The only tryptophan of EspL, a secretion protein from Mycobacteriaceae, sits beside two arginines in a loop bordering a helical site rich in methionine and leucine. Our binder for this site is a 68-residue minibinder with two helices.

Target sequence: MNRAGHAQLDEALRQTGRMESLMDELTRRLDTESFRGTDEAKTVAATLNGRRWLTGLYIEDGLLRLGTETVAQRVNEAIRNALAAATAAGEAEQQRLAESMADIVGSLSTAIGLVQAKQE

Starting binder: NKFKKLKKLANDFLELFEQYISSDSDDSDSDSDDERERKRDVLIEELIKIQREMKRIALEIKDEEEDD

The predicted pose of the binder on its target:
Amino acid sequence: MNRAGHAQLDEALRQTGRMESLMDELTRRLDTESFRGTDEAKTVAATLNGRRWLTGLYIEDGLLRLGTETVAQRVNEAIRNALAAATAAGEAEQQRLAESMADIVGSLSTAIGLVQAKQE
Amino acid sequence: NKFKKLKKLANDFLELFEQYISSDSDDSDSDSDDERERKRDVLIEELIKIQREMKRIALEIKDEEEDD
């Protein structure tokens, strides 16, 4: 393989490394992200993880005096708001990840194509 | 050959990656949050598997270029 082919192989290897790093970051964020939501009065706070499991619930001391139906309504509101935060964060990240991965795969495919053409 | 396989895997990876990305906000015909999350977990496992295979092939190609 000539010098141009070695350079394109090195580029392909670099792009596979970028892909690995993106996947490592993606899986790490699934394990470590949290999203928080509250009711309007901030008497309840819900926390979701990156997989949208409920991992935390705070209820203000004394809130049960308002009755169980009111507490349930505020819990539902906090959870809905936490889900909205997760969705909003996911949409922004989704665009960035999609653009990065498309660039990686496009660069990799180009490098491979150039190496294959020179070997023939 | 190994270059052809690597290119195919890269295209397979991108296709699955876009499925994963769209599934985060997609509420198409799935009625269960549990089913959506299971599908996403399967997609992640497949993406990692493809990425590892691509890395293995790329390193094999590099080793072959260093051997006469």
């Amino acid at each position: 393989m000539n010098r141009a082919g070695h350079a394109q192989l090195d580029e392909a290897l670099r792009q596979t490394g970028r892909m690995e790093s993106l996947m490592d970051e993606l899986t790490r964020r699934l394990d470590t992200e949290s999203f928080r939501g509250t009711d309007e009065a901030k008497t309840v706070a819900a926390t979701l993880n990156g997989r949208r499991w409920l991992t935390g619930l705070y209820i203000e001391d004394g809130l049960l005096r308002l009755g169980t139906e009111t507490v349930a309504q505020r819990v539902n509101e906090a959870i809905r708001n936490a889900l909205a935060a997760a969705t909003a964060a996911g949409e922004a990240e989704q665009q960035r990840l999609a653009e990065s991965m498309a660039d990686i795969v496009g660069s990799l495919s180009t490098a491979i194509g150039l190496v294959q053409a020179k070997q023939e | 050959n190994k270059f052809k396989k690597l290119k195919k895997l890269a295209n397979d990876f991108l296709e699955l990656f876009e499925q994963y990305i769209s599934s985060d906000s997609d509420d198409s015909d799935s009625d269960s949050d549990d089913e959506r999350e299971r599908k996403r977990d399967v997609l992640i496992e497949e993406l990692i598997k493809i990425q590892r295979e691509m890395k293995r092939i790329a390193l094999e190609i590099k080793d072959e270029e260093e051997d006469d």

All structures and binding effects here are computed, and none has been tested experimentally. Each mutant is built on the best design so far, called the template, and compared with it. Substitutions are always in the binder, and the residues a binder side chain touches are always the target's.

## Mutant 1

L14V+I21Q+I44N+K55H alters both helices. Binder L14 touches target M101, A102 and V105, I21 touches Q94 and L97, I44 meets L26 and L30, and K55 pairs with E20. We'd expect binding to be far weaker than the template's. V14 keeps only V105, while Q21 and N44 lose their leucine contacts, so reduced hydrophobic packing is the likely cause.

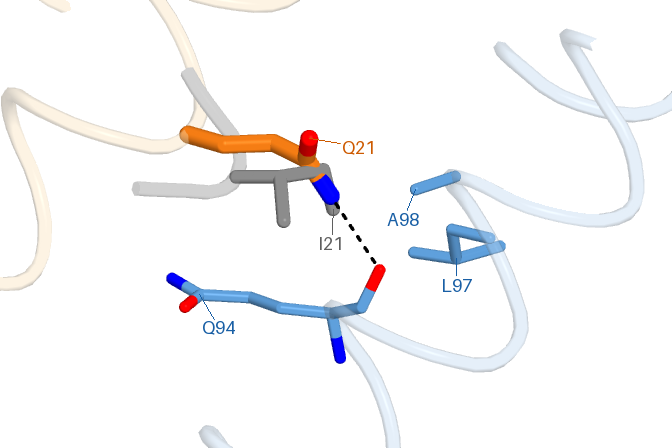
I21Q beside target Q94, L97 and A98, with the old side chain gray, the new one orange and target residues blue. Here and below, any dashes link polar atoms that lie close in one sampled model; the text goes by what most predictions agree on, which may be fewer bonds.

## Mutant 2

K4E+S22Q+R36N+K55T replaces two marginal residues, an arginine near target R52 and the lysine paired with target E20. This variant is predicted to bind much like the template. Both charge interactions disappear, so either the salt bridge matters little or relieved repulsion offsets its loss.

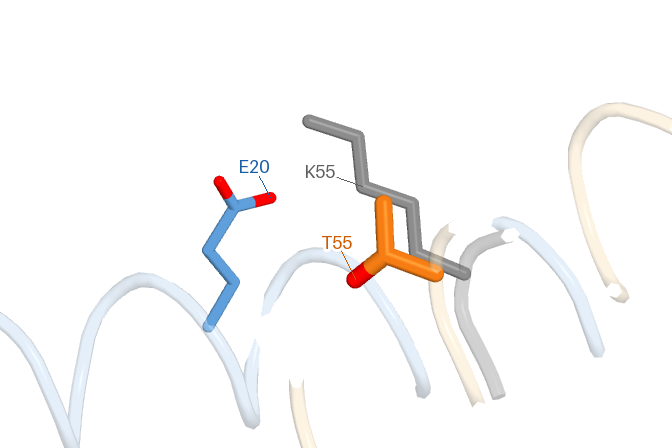
K55T beside target E20.

## Mutant 3

K7E+L14A+Y20E+I61D changes residues resting on target I112, the M101 patch, L26 and L9, respectively. Our model suggests that it greatly hinders recognition. The binder shifts, A14 reaches only M101, and E20 and D61 scarcely make contact. Carboxylates probably suit these leucine surfaces poorly.

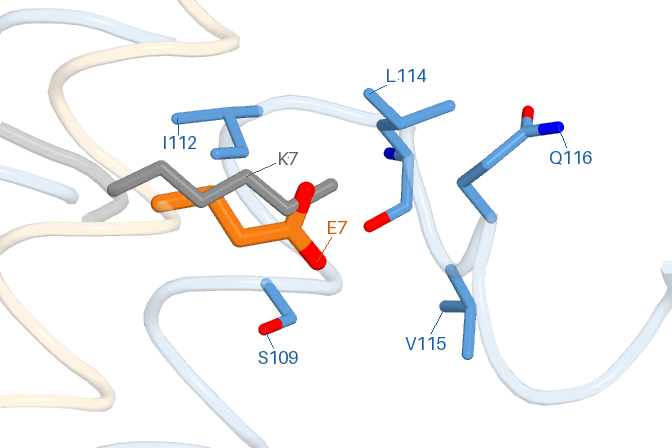
K7E near target I112, V115 and Q116.

## Mutant 4

In F13R+L14Y+I21Y+L59I, the original F13 lies against target M19, M23 and M101, L14 and I21 line the helix from Q94 to V105, and L59 grazes L13. With these substitutions, predicted affinity falls sharply. No reliable pose emerges, though burying arginine among methionines and crowding in two tyrosines are plausible costs.

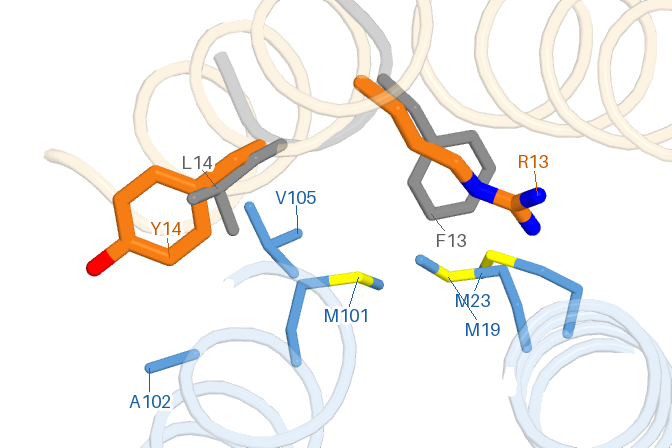
F13R+L14Y with target M19, M23, M101, A102 and V105.

## Mutant 5

K4E+F17I+E37K+K62R replaces F17, which touches target M23, L97 and M101, along with K62 on L13 and two peripheral residues. We'd expect much weaker binding than the template's. I17 loses M23, and new contacts from K37 to target R52 and W53 apparently cannot compensate. The ring may be needed to span the two target helices.

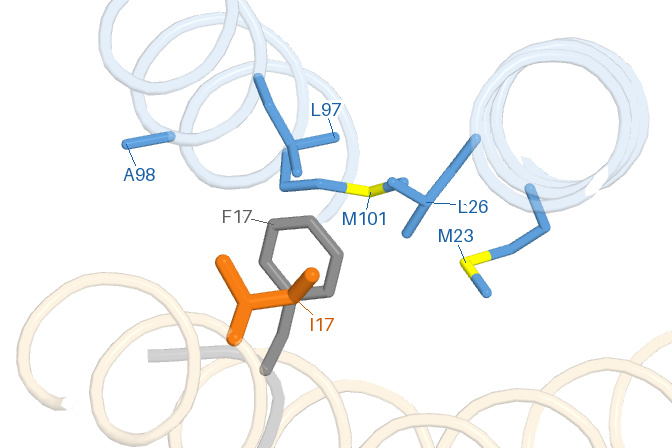
F17I among target M23, L26, L97 and M101.

## Mutant 6

F3N+L6F+L47V+E65L alters two residues on target I112, one on M23 and one on M1. The variant is modelled as a far weaker binder than the template. It cannot be placed confidently, so lost aromatic packing at binder position 3 is only one possible cause.

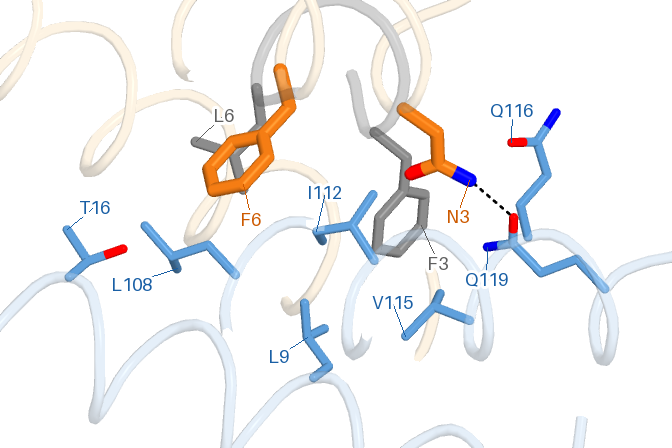
F3N+L6F near target L9, I112, V115 and Q116.

## Mutant 7

F3H+K7Y+Q51N+I61Q changes F3 and K7 on target I112, Q51 on M19 and E20, and I61 on L9. Our model suggests that recognition suffers badly. H3 retains only V115, while the other three keep their partners. More polar side chains at binder positions 3 and 61 probably cover these nonpolar spots less well.

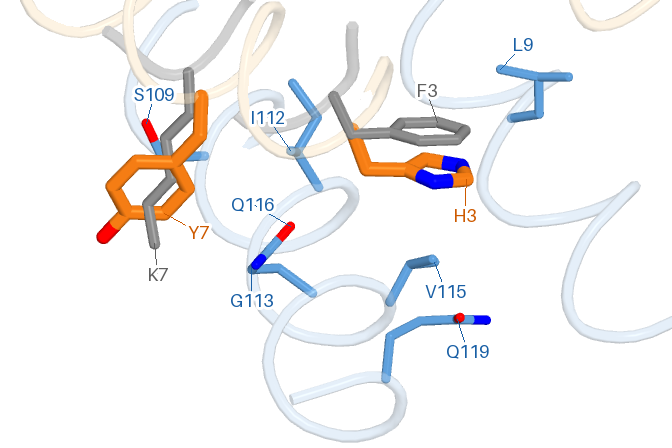
F3H+K7Y near target I112, V115, Q116 and Q119.

## Mutant 8

In D24R+E37T+I44F+E65Y, the original D24 pairs with target R52, E37 grazes R51, I44 touches L26 and L30, and E65 touches M1. When you make these changes, predicted affinity rises, and this mutant becomes the template.

F44 extends its contacts to target M23 and T27, while Y65 adds L9 and a hydrogen bond to Q119. R24 makes a backbone hydrogen bond with R52 despite their like charges. Broader aromatic packing plausibly helps, but no substitution is tested alone.

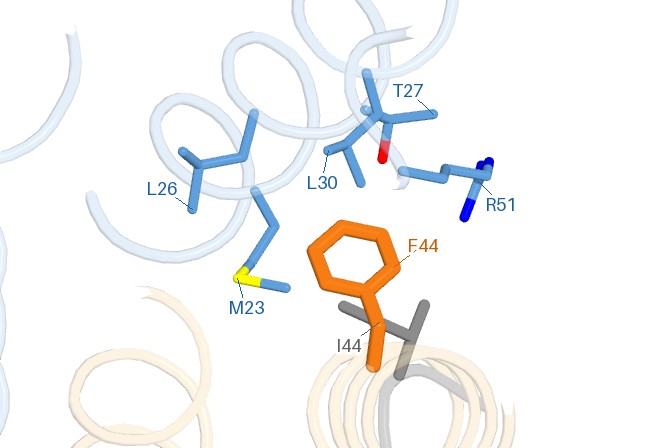
I44F against target M23, L26, T27 and L30.

## Mutant 9

F17L+D33V+M54Y+D68W replaces F17, now on target M23, L26, L97 and M101, plus M54 on M19 and two aspartates without stable contacts. We'd expect binding far below the template's. The pose moves, L17 meets L22 and V105 instead, and binder F3 and L6 leave target I112. Losing the ring at 17 or adding bulk at 54 may upset the fit.

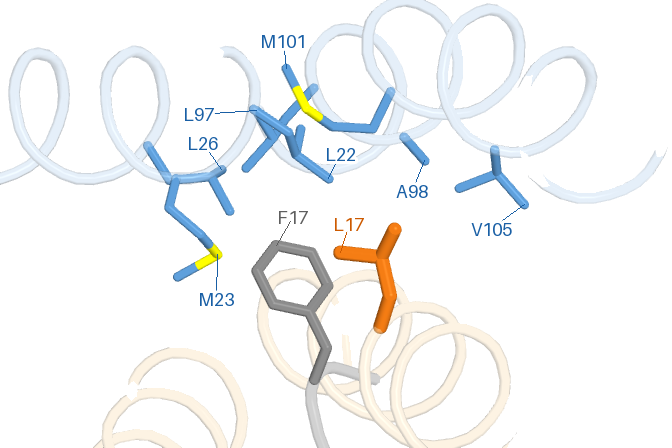
F17L among target L22, M23, L97, M101 and V105.

## Mutant 10

L6V+M54D+I61A+K62E changes the partners of target I112, M19, L9 and L13, respectively. This variant is predicted to be a much weaker binder than the template. Its pose is uncertain, but shortening two hydrophobic side chains and putting an acid beside methionine would probably erode packing.

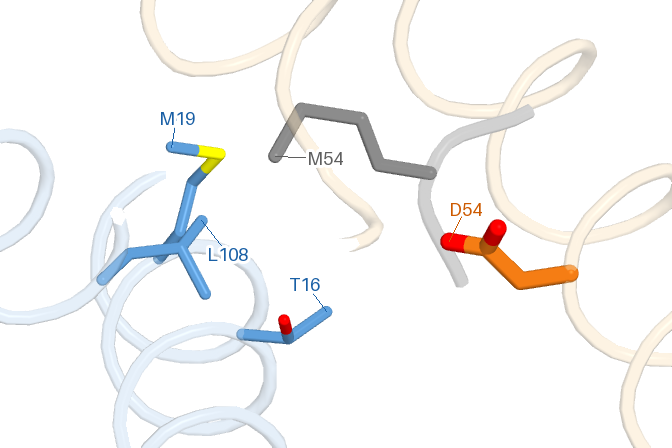
M54D laid onto the template's pose, near target T16, M19 and L108.

## Mutant 11

L6Q+I21R+M54A+K55E alters L6 on target I112, I21 on Q94 and L97, M54 on M19, and K55 on E20. Our model suggests that it severely hinders recognition. There is no dependable pose to inspect. Lost nonpolar surface and repulsion between binder E55 and target E20 could both contribute.

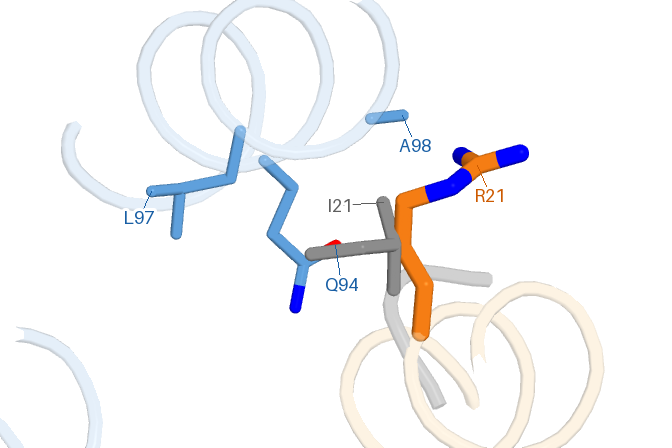
I21R beside target Q94, L97 and A98.

## Mutant 12

I21T+R24Q+D27F+Q51M replaces I21 on target Q94 and L97, R24 at R52, D27 grazing T87, and Q51 on M19 and E20. With these in place, computed affinity roughly holds, and the template stays. T21 loses L97, Q24 loses the bond to R52, and M51 keeps both partners. These positions seem tolerant, although opposing effects could cancel.

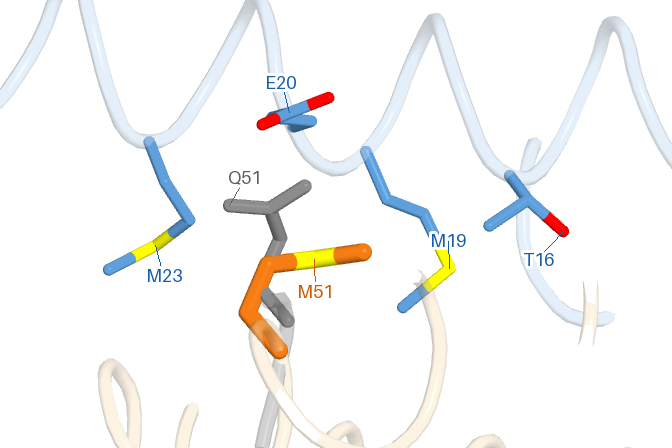
Q51M near target T16, M19, E20 and M23.

## Mutant 13

D26S+D27E+M54R+Y65I changes two loop residues skimming target T87, M54 on M19, and Y65 on M1, L9 and Q119. We'd expect weaker binding than the template's. I65 touches H6 and L9 but loses the Q119 hydrogen bond. R54 keeps M19, while neighboring binder K55 loses its salt bridge. Either of these two substitutions could be responsible.

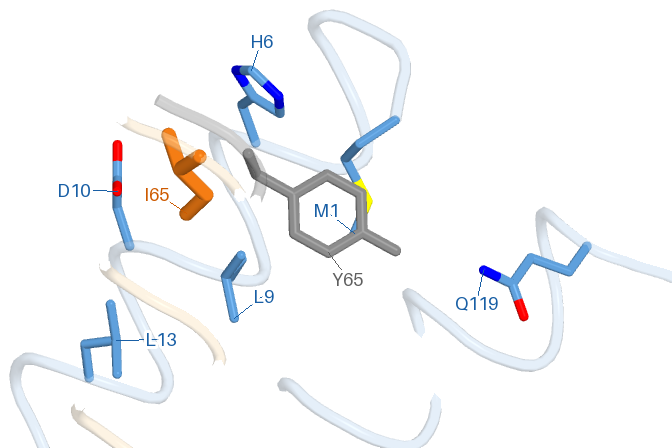
Y65I near target M1, H6, L9 and Q119.

## Mutant 14

K4Y+D33V+D41E+K55R replaces two largely unengaged residues, plus D41, hydrogen bonded to target W53, and K55, paired with E20. In predicted binding, the variant is about level with the template, which stays. V33 reaches L83, while E41 and R55 form salt bridges with R51 and E20, suggesting that these charge-preserving swaps are tolerated.

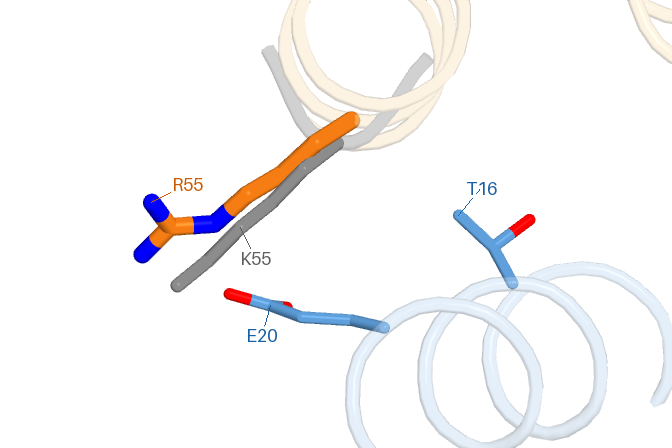
K55R beside target T16 and E20.

## Mutant 15

F17V+D27Y+F44L+K55L changes both phenylalanines that share target M23 and L26, along with a loop aspartate and the partner of target E20. Our model suggests a large loss of recognition. No trustworthy pose results, perhaps because the smaller side chains leave the center of the interface underfilled.

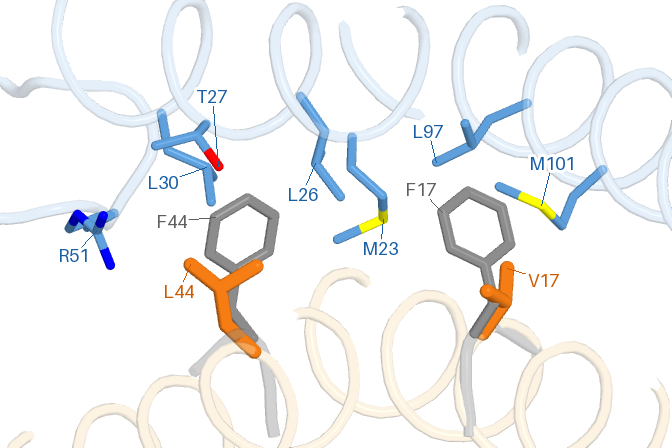
F17V+F44L among target M23, L26, L30, L97 and M101.

## Mutant 16

In N1Q+F3M+L6Y+K62S, the original N1 grazes target Q116, F3 spans L9, I112, V115 and Q116, L6 touches I112, and K62 touches L13. When you introduce this set, predicted affinity drops steeply. M3 keeps only I112, and Y6's new contacts with T16 and L108 seem insufficient to make up for the missing ring at position 3.

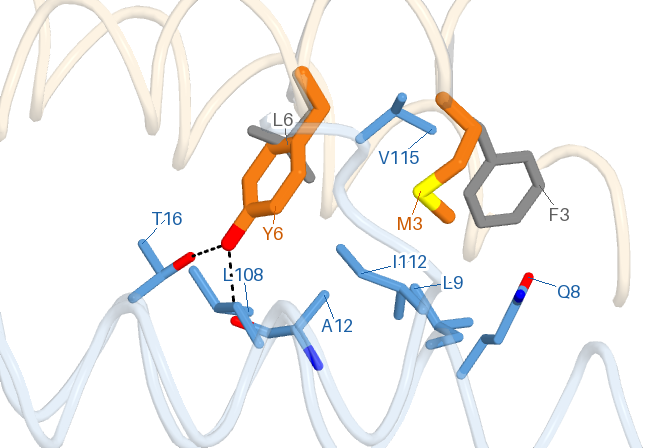
F3M+L6Y near target L9, T16, L108, I112 and V115.

## Mutant 17

F3Y+Y20W+D33Q+A58V alters F3 on the target's I112 patch, Y20 grazing L30, the unengaged D33, and A58 on T16. We'd expect stronger binding than the template's, and the set is kept.

Y3 retains target I112, V115 and Q116, W20 covers L26 and L30, Q33 reaches L83, and V58 adds A12 and L13. The larger side chains probably fill spare room, though their separate contributions are unknown.

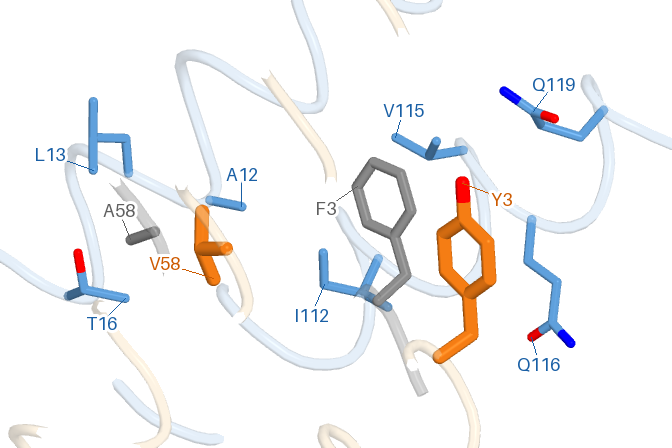
F3Y+A58V with target A12, L13, T16, I112, V115 and Q116.

## The resulting design

Mutant 17 is the best design overall, carrying D24R+E37T+I44F+E65Y and F3Y+Y20W+D33Q+A58V. It is predicted to bind far better than the starting binder.

Final sequence: NKYKKLKKLANDFLELFEQWISSRSDDSDSDSQDERTRKRDVLFEELIKIQREMKRIVLEIKDEYEDD

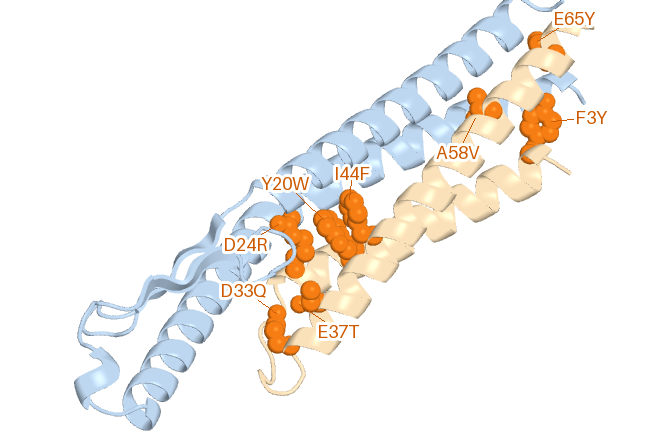
The final complex, with the target pale blue, the binder pale orange and side chains that differ from the start as orange spheres.

## What EspL wants from a binder

The predictions favor an aromatic center, with binder F13, F17, W20 and F44 covering target M19, M23, L26, L30, L97 and M101. They also favor phenylalanine or tyrosine at binder position 3 against target I112 and V115, and tyrosine at 65 near target L9. Nonpolar binder residues L6, L14, M54, V58 and I61 complete the surface.

Binder D41 and K55 complement target R51 and E20, but positions 41 and 55 appear more forgiving, as do 24 and 51. Because substitutions come in groups, all these preferences are inferences. The models argue against trading the rings at binder positions 3 and 17 for smaller side chains, shortening L14, or putting charges into the hydrophobic face.